The target was large ribosomal subunit protein uL6 from Flavobacterium johnsoniae.

Target sequence: MSRIGKSPIVIPAGVTVEVKDGIITVKGKKGQLVQEFSDVNVTVEGDQVLVERSSDHKDHRAKHGLFRSLISNMVVGVSEGFTKELELVGVGYRASNQGQKLDLALGYSHNIVLEIAPEVSLETISEKGKNPIVKLTSFDKQLLGQVAAKIRGFRKPEPYKGKGVKFVGEVLRRKAGKSA

Starting minibinder: GPPEERVIFFPDEDRARRLMRIARRLRRQIAEDGGRDPELVRMFRETLPEYREVLREIMRMEREARLAQ

Predicted starting complex, target first:
């Protein structure tokens, strides 16, 4: 198995990558990210980032995959960004926002207000005849996923009618009601 | 069930911890190097203000969440 493993990470226009003393800094138009790494060799050659294992040891192979994927996500995140959409399935469910404050009506006795870190851009979409959508965008893929999971967790889809908060495109297994 | 609190905040605590670790590491490396590597100094000057800004946002969000309770 090659010490390089996967292909180099291409640095797109407008993204800068600096590596010094086990720290990688990735800057782009959407933001910047700084990350420690260990047990891998990270170098910048021209418009590419190379991630190499220090050895063929099992622990180093695992870290190679981890940091290669993490660095790739940093580059994509600060250049293109990542988007996650949540759909509110249920009669009377509503979503609105004022800046970074998300207000959710999910059928409880009170609304839920979630204020999220400014690194995640928040948009709510309401169209007549369609389920409300919460759209999240960030340069930070891990933070984006955590925020999206938090929102989904406020009311996970129920198995019988599918009511709840789901990821757009998520396929839900629904149970039949009582059988005759 | 529903959350106990009516207002919940979700700050970027992981980024704050990471920036703090990196700033401390850079400060140690600069001290060991005697300040001779200008790239380490530049990285530290960029990292520390970023950490402070993220921390300030976390504190603001916590204060606003408590006032909304």
């Amino acid at each position: 198995m090659s010490r390089i493993g996967k292909s180099p990470i291409v640095i797109p226009a407008g993204v800068t990558v600096e590596v010094k003393d086990g720290i990688i800094t990735v800057k782009g138009k959407k933001g910047q990210l700084v990350q420690e790494f260990s047990d891998v060799n990270v170098t910048v050659e021209g418009d590419q980032v190379l991630v190499e294992r220090s050895s063929d040891h099992k622990d180093h192979r695992a870290k190679h995959g981890l940091f290669r994927s993490l660095i790739s996500n940093m580059v994509v995140g600060v250049s293109e960004g990542f988007t996650k959409e949540l759909e509110l399935v249920g009669v009377g469910y509503r979503a609105s926002n004022q800046g970074q404050k998300l207000d959710l009506a999910l059928g409880y006795s009170h609304n839920i207000v979630l204020e999220i870190a400014p690194e995640v851009s928040l948009e709510t979409i309401s169209e007549k005849g369609k389920n409300p959508i919460v759209k999240l965008t960030s340069f930070d893929k891990q933070l984006l996923g955590q925020v999206a999971a938090k929102i989904r967790g406020f009311r996970k889809p129920e198995p019988y009618k599918g009511k709840g908060v789901k990821f757009v495109g998520e396929v839900l297994r629904r149970k039949a009601g009582k059988s005759a | 069930g529903p959350p106990e609190e009516r207002v919940i905040f979700f700050p970027d605590e992981d980024r704050a911890r990471r920036l703090m670790r990196i700033a401390r590491r850079l400060r140690r490396q600069i001290a060991e190097d005697g300040g001779r590597d200008p790239e380490l100094v530049r990285m530290f000057r960029e990292t520390l203000p970023e950490y402070r800004e993220v921390l300030r946002e976390i504190m603001r969000m916590e204060r606003e969440a408590r006032l909304a309770q």

All structures and effects on binding described here were predicted by computation, not measured.

D37E was predicted to be strongly deleterious, and the starting design remained the reference. Binder D37, in the loop between the two helices, had formed a salt bridge with target K20. Glutamate keeps the charge and adds only one methylene, yet the mutant could not be placed reliably on the target, which the contacts did not explain.

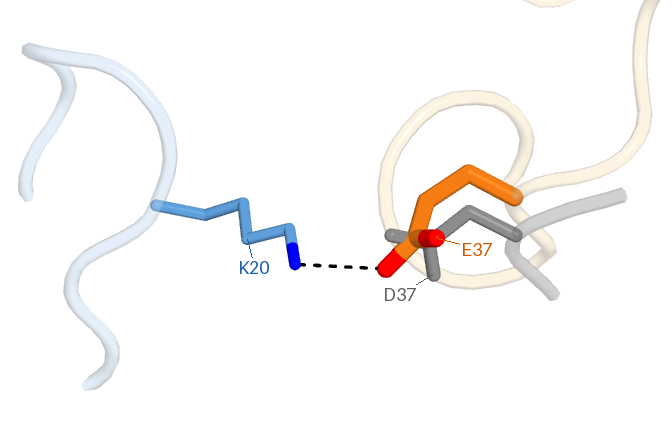
D37E beside target K20, with the old side chain gray, the new one orange and target residues blue. Throughout, dashed lines are the polar contacts of just the one model drawn; some don't hold up in repeat predictions, and the text doesn't count them.

E5R/D12N was predicted to be beneficial and became the reference. Binder D12, in helix 1, had sat near the acidic target residues E119 and D140. Asparagine kept the packing against target L143 and hydrogen-bonded to E119, plausibly relieving repulsion. In the binder's N-terminal loop, E5 had only grazed target H110, whereas R5 packed against target V113. Either change could have been responsible.

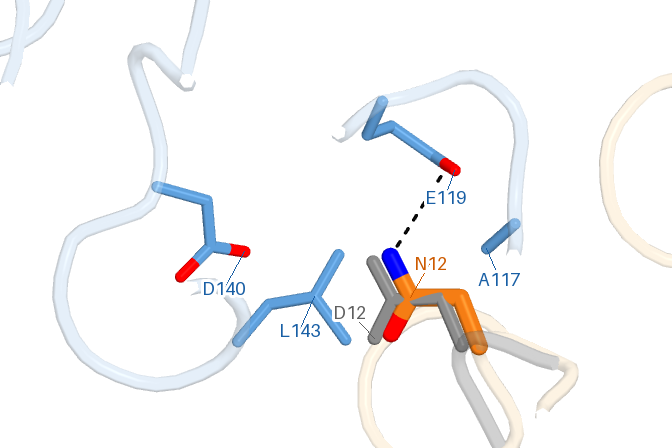
D12N with target A117, E119, D140 and L143.

For N12F/I22S/R42A/E57A, the predicted effect was severely deleterious, with no dependable binding mode. The changes removed side chains that had hydrogen-bonded to target E119 (N12), covered target I23 and V34–E36 (I22), paired with target E18 (R42) and touched target P118 (E57). Their individual costs could not be separated.

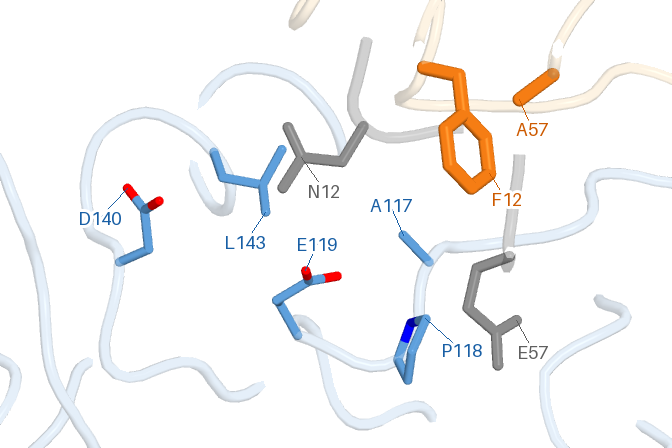
N12F and E57A near target P118, E119, D140 and L143.

E32R/A68L came out neutral in the prediction and was not kept. Neither binder position, one in each helix, made lasting contact with the target before or after.

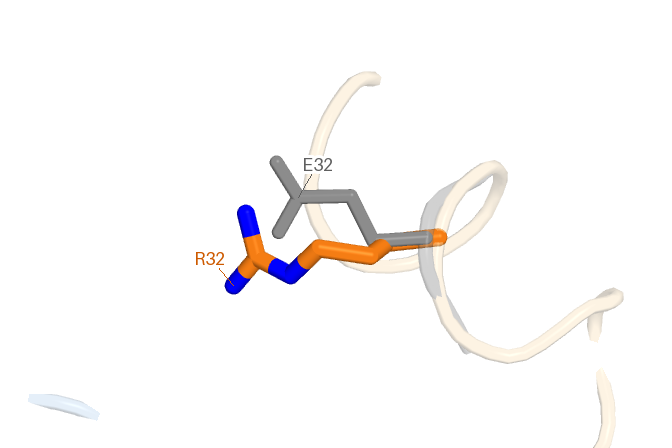
E32R, with no target residue close enough to draw.

I8W/N12D/L26K/E39Q was predicted to be highly deleterious and left the complex unresolved. Binder I8 had lain against target L114 and F154, where tryptophan may have been too bulky. N12D restored a negative charge near target E119, L26K put a charge where leucine had covered target I23, and E39Q neutralized a residue near target E18 and K20.

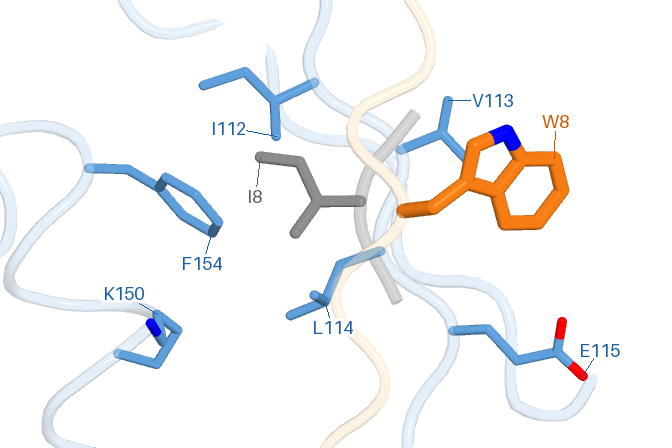
I8W among target V113, L114, E115, K150 and F154.

A beneficial effect was predicted for R6I/F10M/E50L/E57N, which became the reference. Binder M10 kept the backbone hydrogen bonds of F10 to target E115 and A117 and its packing on Q146, V147 and K150, while trading target I116 and L143 for L114. Binder I6 preserved the contacts of R6. In helix 2, L50 packed against target Q32 instead of hydrogen-bonding to it, and N57 stayed on target P118. Shedding a negative charge near target E119 may have helped, but no change was isolated.

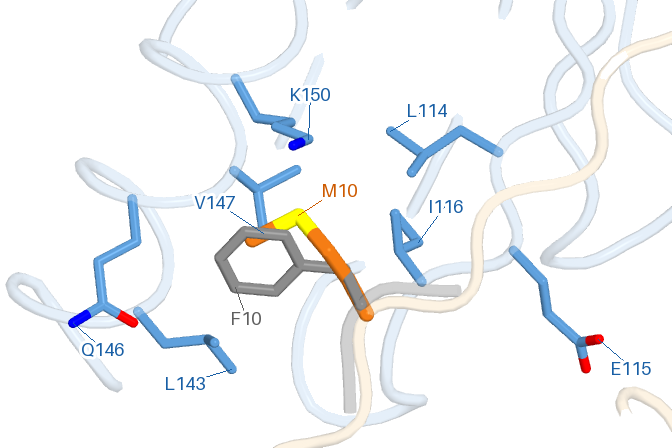
M10 replacing F10 beside target L114, Q146, V147 and K150.

R25K/E46K/T47N/L50Y proved strongly deleterious in the prediction. Binder R25 had hydrogen-bonded to the backbone of target D21, packed against I23 and formed a salt bridge with E36; the shorter lysine hardly made contact. Binder K46 paired with target E18 but approached the like-charged K27, and both N47 and Y50 hydrogen-bonded to target Q32. These new polar contacts apparently did not offset the losses, which included the bond from binder N12 to target E119.

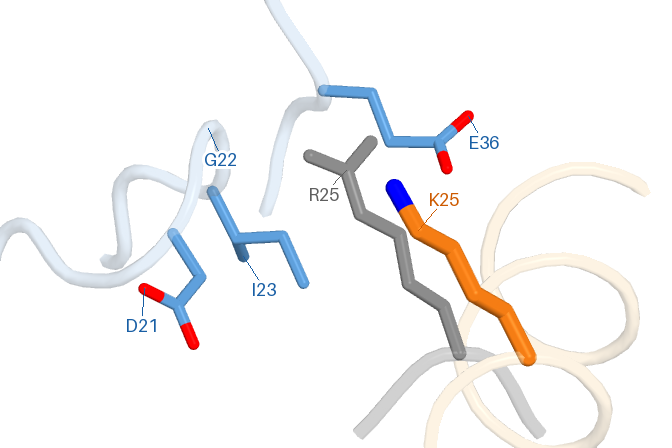
R25K beside target D21, I23 and E36.

The single change E4P was predicted to be beneficial and was carried into the reference. Binder E4 had made a backbone hydrogen bond with target N111, whereas proline packed against N111 and V113. Binder R5 took over from I6 both the contact with target H110 and the backbone bonds to N111 and V113, so the loop appeared to slip by one residue along the target strand. Proline, which is rigid and lacks a backbone NH, may have favored this register.

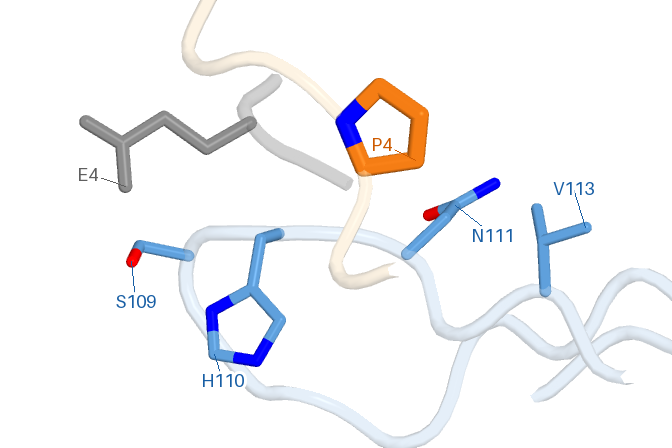
E4P with target H110, N111 and V113.

V7L/R21K/R25Y/L50P was expected to be very deleterious, and the binder shifted on the target. Binder V7 had made a backbone bond with target V113 and packed against L114 and F154; L7 only touched V113. Binder K21 retained the salt bridge to target E36, but Y25 lost it while still contacting D21 and I23. P50 no longer reached target Q32 and may have distorted helix 2.

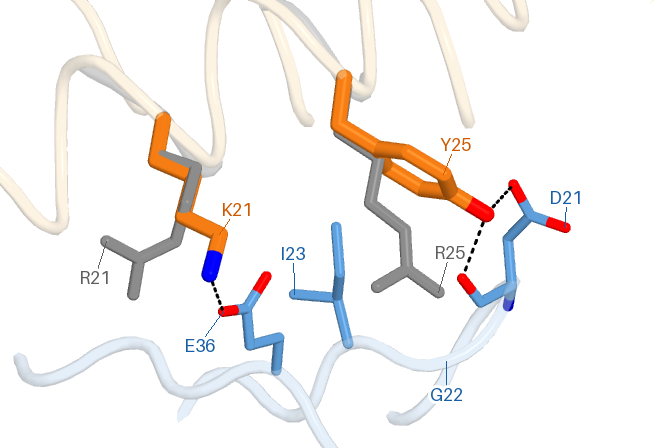
R25Y and R21K near target D21, I23 and E36.

The prediction for R5E/L50Y was also strongly deleterious, with no trustworthy placement. Binder R5 had held target H110, N111 and V113, and L50 had rested on target Q32. Both E5 and Y50 had appeared in earlier modelled complexes, so the damage may have depended on their combination or on the new loop register.

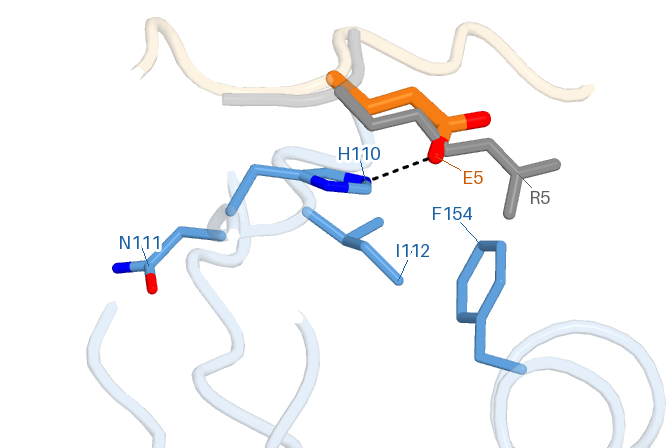
R5E near target H110, N111, I112 and F154.

Q29R was computed to be neutral, leaving the reference unchanged. In binder helix 1, it exchanged a hydrogen bond to the backbone of target D21 for packing and a salt bridge with the same residue, apparently an even trade.

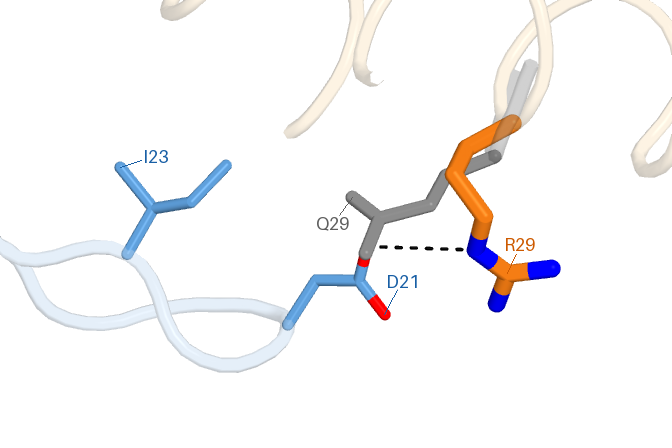
Q29R beside target D21 and I23.

F9P/R18T/L40V/N57D was predicted to be deleterious. Binder F9 had packed against target Q146 and K150, R18 had hydrogen-bonded to target Q142, and L40 had rested on target K20; their smaller replacements scarcely reached the target. Binder D57 kept target P118 but lost the hydrogen bond to E119, as might be expected between two acids. Binder P4 also lost its packing.

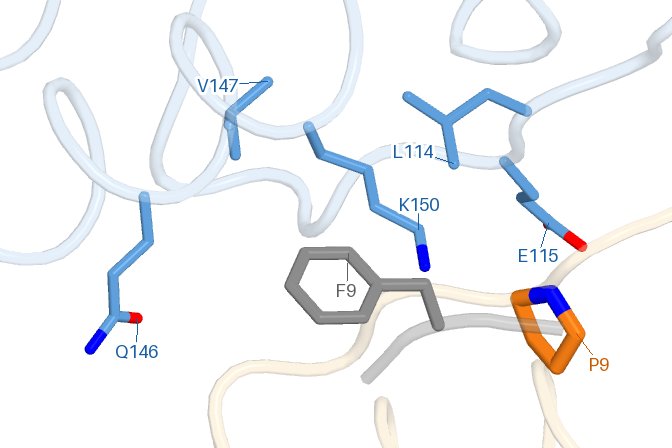
F9P near target E115, Q146 and K150.

A large deleterious effect was predicted for I6F/R18Q/M43R/E64S. Binder F6 took the backbone bonds to target N111 and V113, suggesting a return to the earlier register. Binder Q18 bonded to target V34 and Q35 instead of Q142, and S64 lost the salt bridge to target K101. Binder R43 kept methionine's packing on target K20 and I23 and added bonds to their backbone, but brought a positive charge beside that lysine.

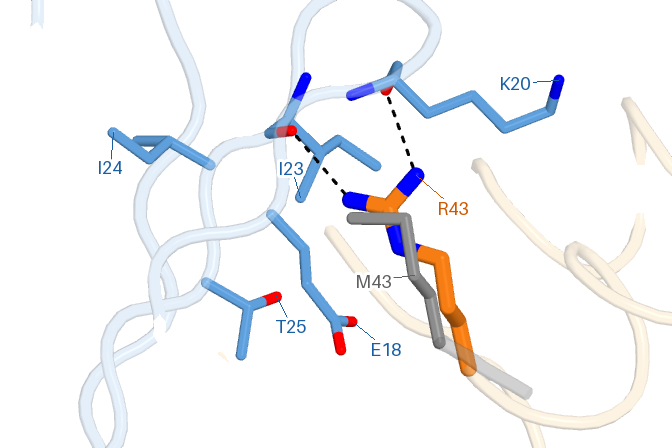
M43R with target E18, K20, I23 and T25.

I22A was neutral by prediction and was not adopted. Binder I22 had covered target I23 and V34–E36, which alanine barely reached, so this packing appeared dispensable. The same position was therefore a less likely culprit in the earlier mutant containing I22S.

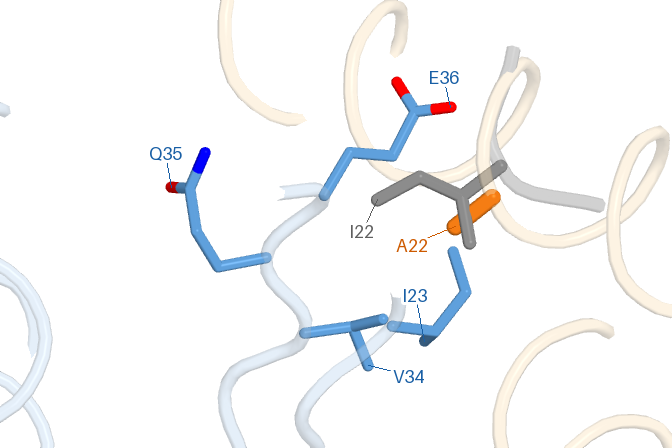
I22A facing target I23, V34, Q35 and E36.

R5K/L19N was predicted to be markedly deleterious. Binder K5 formed a salt bridge with target D103 and packed against V113, but lost arginine's backbone bonds. Binder I6 returned to target H110 and N111, again suggesting the earlier register. In helix 1, the polar N19 gave up most of leucine's hydrophobic contact with target V34.

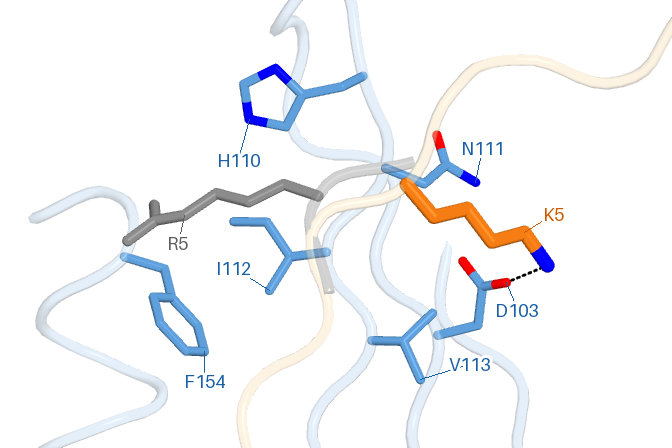
R5K near target D103, H110, N111 and V113.

The best design carried E4P/E5R/R6I/F10M/D12N/E50L/E57N. It had a confidently modelled interface and was predicted to bind far better than the starting design.

Final sequence: GPPPRIVIFMPNEDRARRLMRIARRLRRQIAEDGGRDPELVRMFRETLPLYREVLRNIMRMEREARLAQ

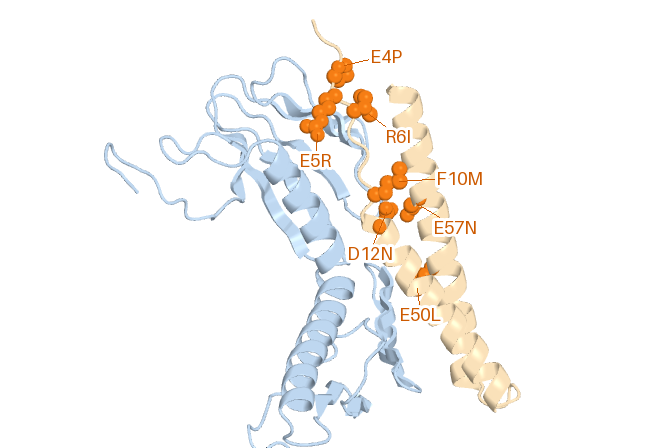
The final complex, with the target pale blue, the binder pale orange and the changed side chains as orange spheres.

The predictions favored a binder whose N-terminal loop paired backbone to backbone with target N111–V113. P4 and R5 sat at one end, followed by the nonpolar V7 on target L114 and F154 and the aromatic F9 on target Q146 and K150. Near the acidic target E119, neutral hydrogen-bonding side chains were preferred, as with binder N12 and N57.

On the helices, the favored design used nonpolar L19, L26, L40, M43 and L50 against target V34, I23, K20 and Q32. It placed long arginines at binder positions 18 and 25 for target Q142, D21 and E36, and a short acid at 37 for target K20. Binder positions 22, 29, 32 and 68 tolerated the changes in the neutral mutants.

The predictions argued against lengthening binder D37, putting acids near target E119, replacing R5 or R25, placing proline in helix 2, and disturbing the loop register. Apart from D37E, these warnings rested on mutants with several changes and were correspondingly less certain.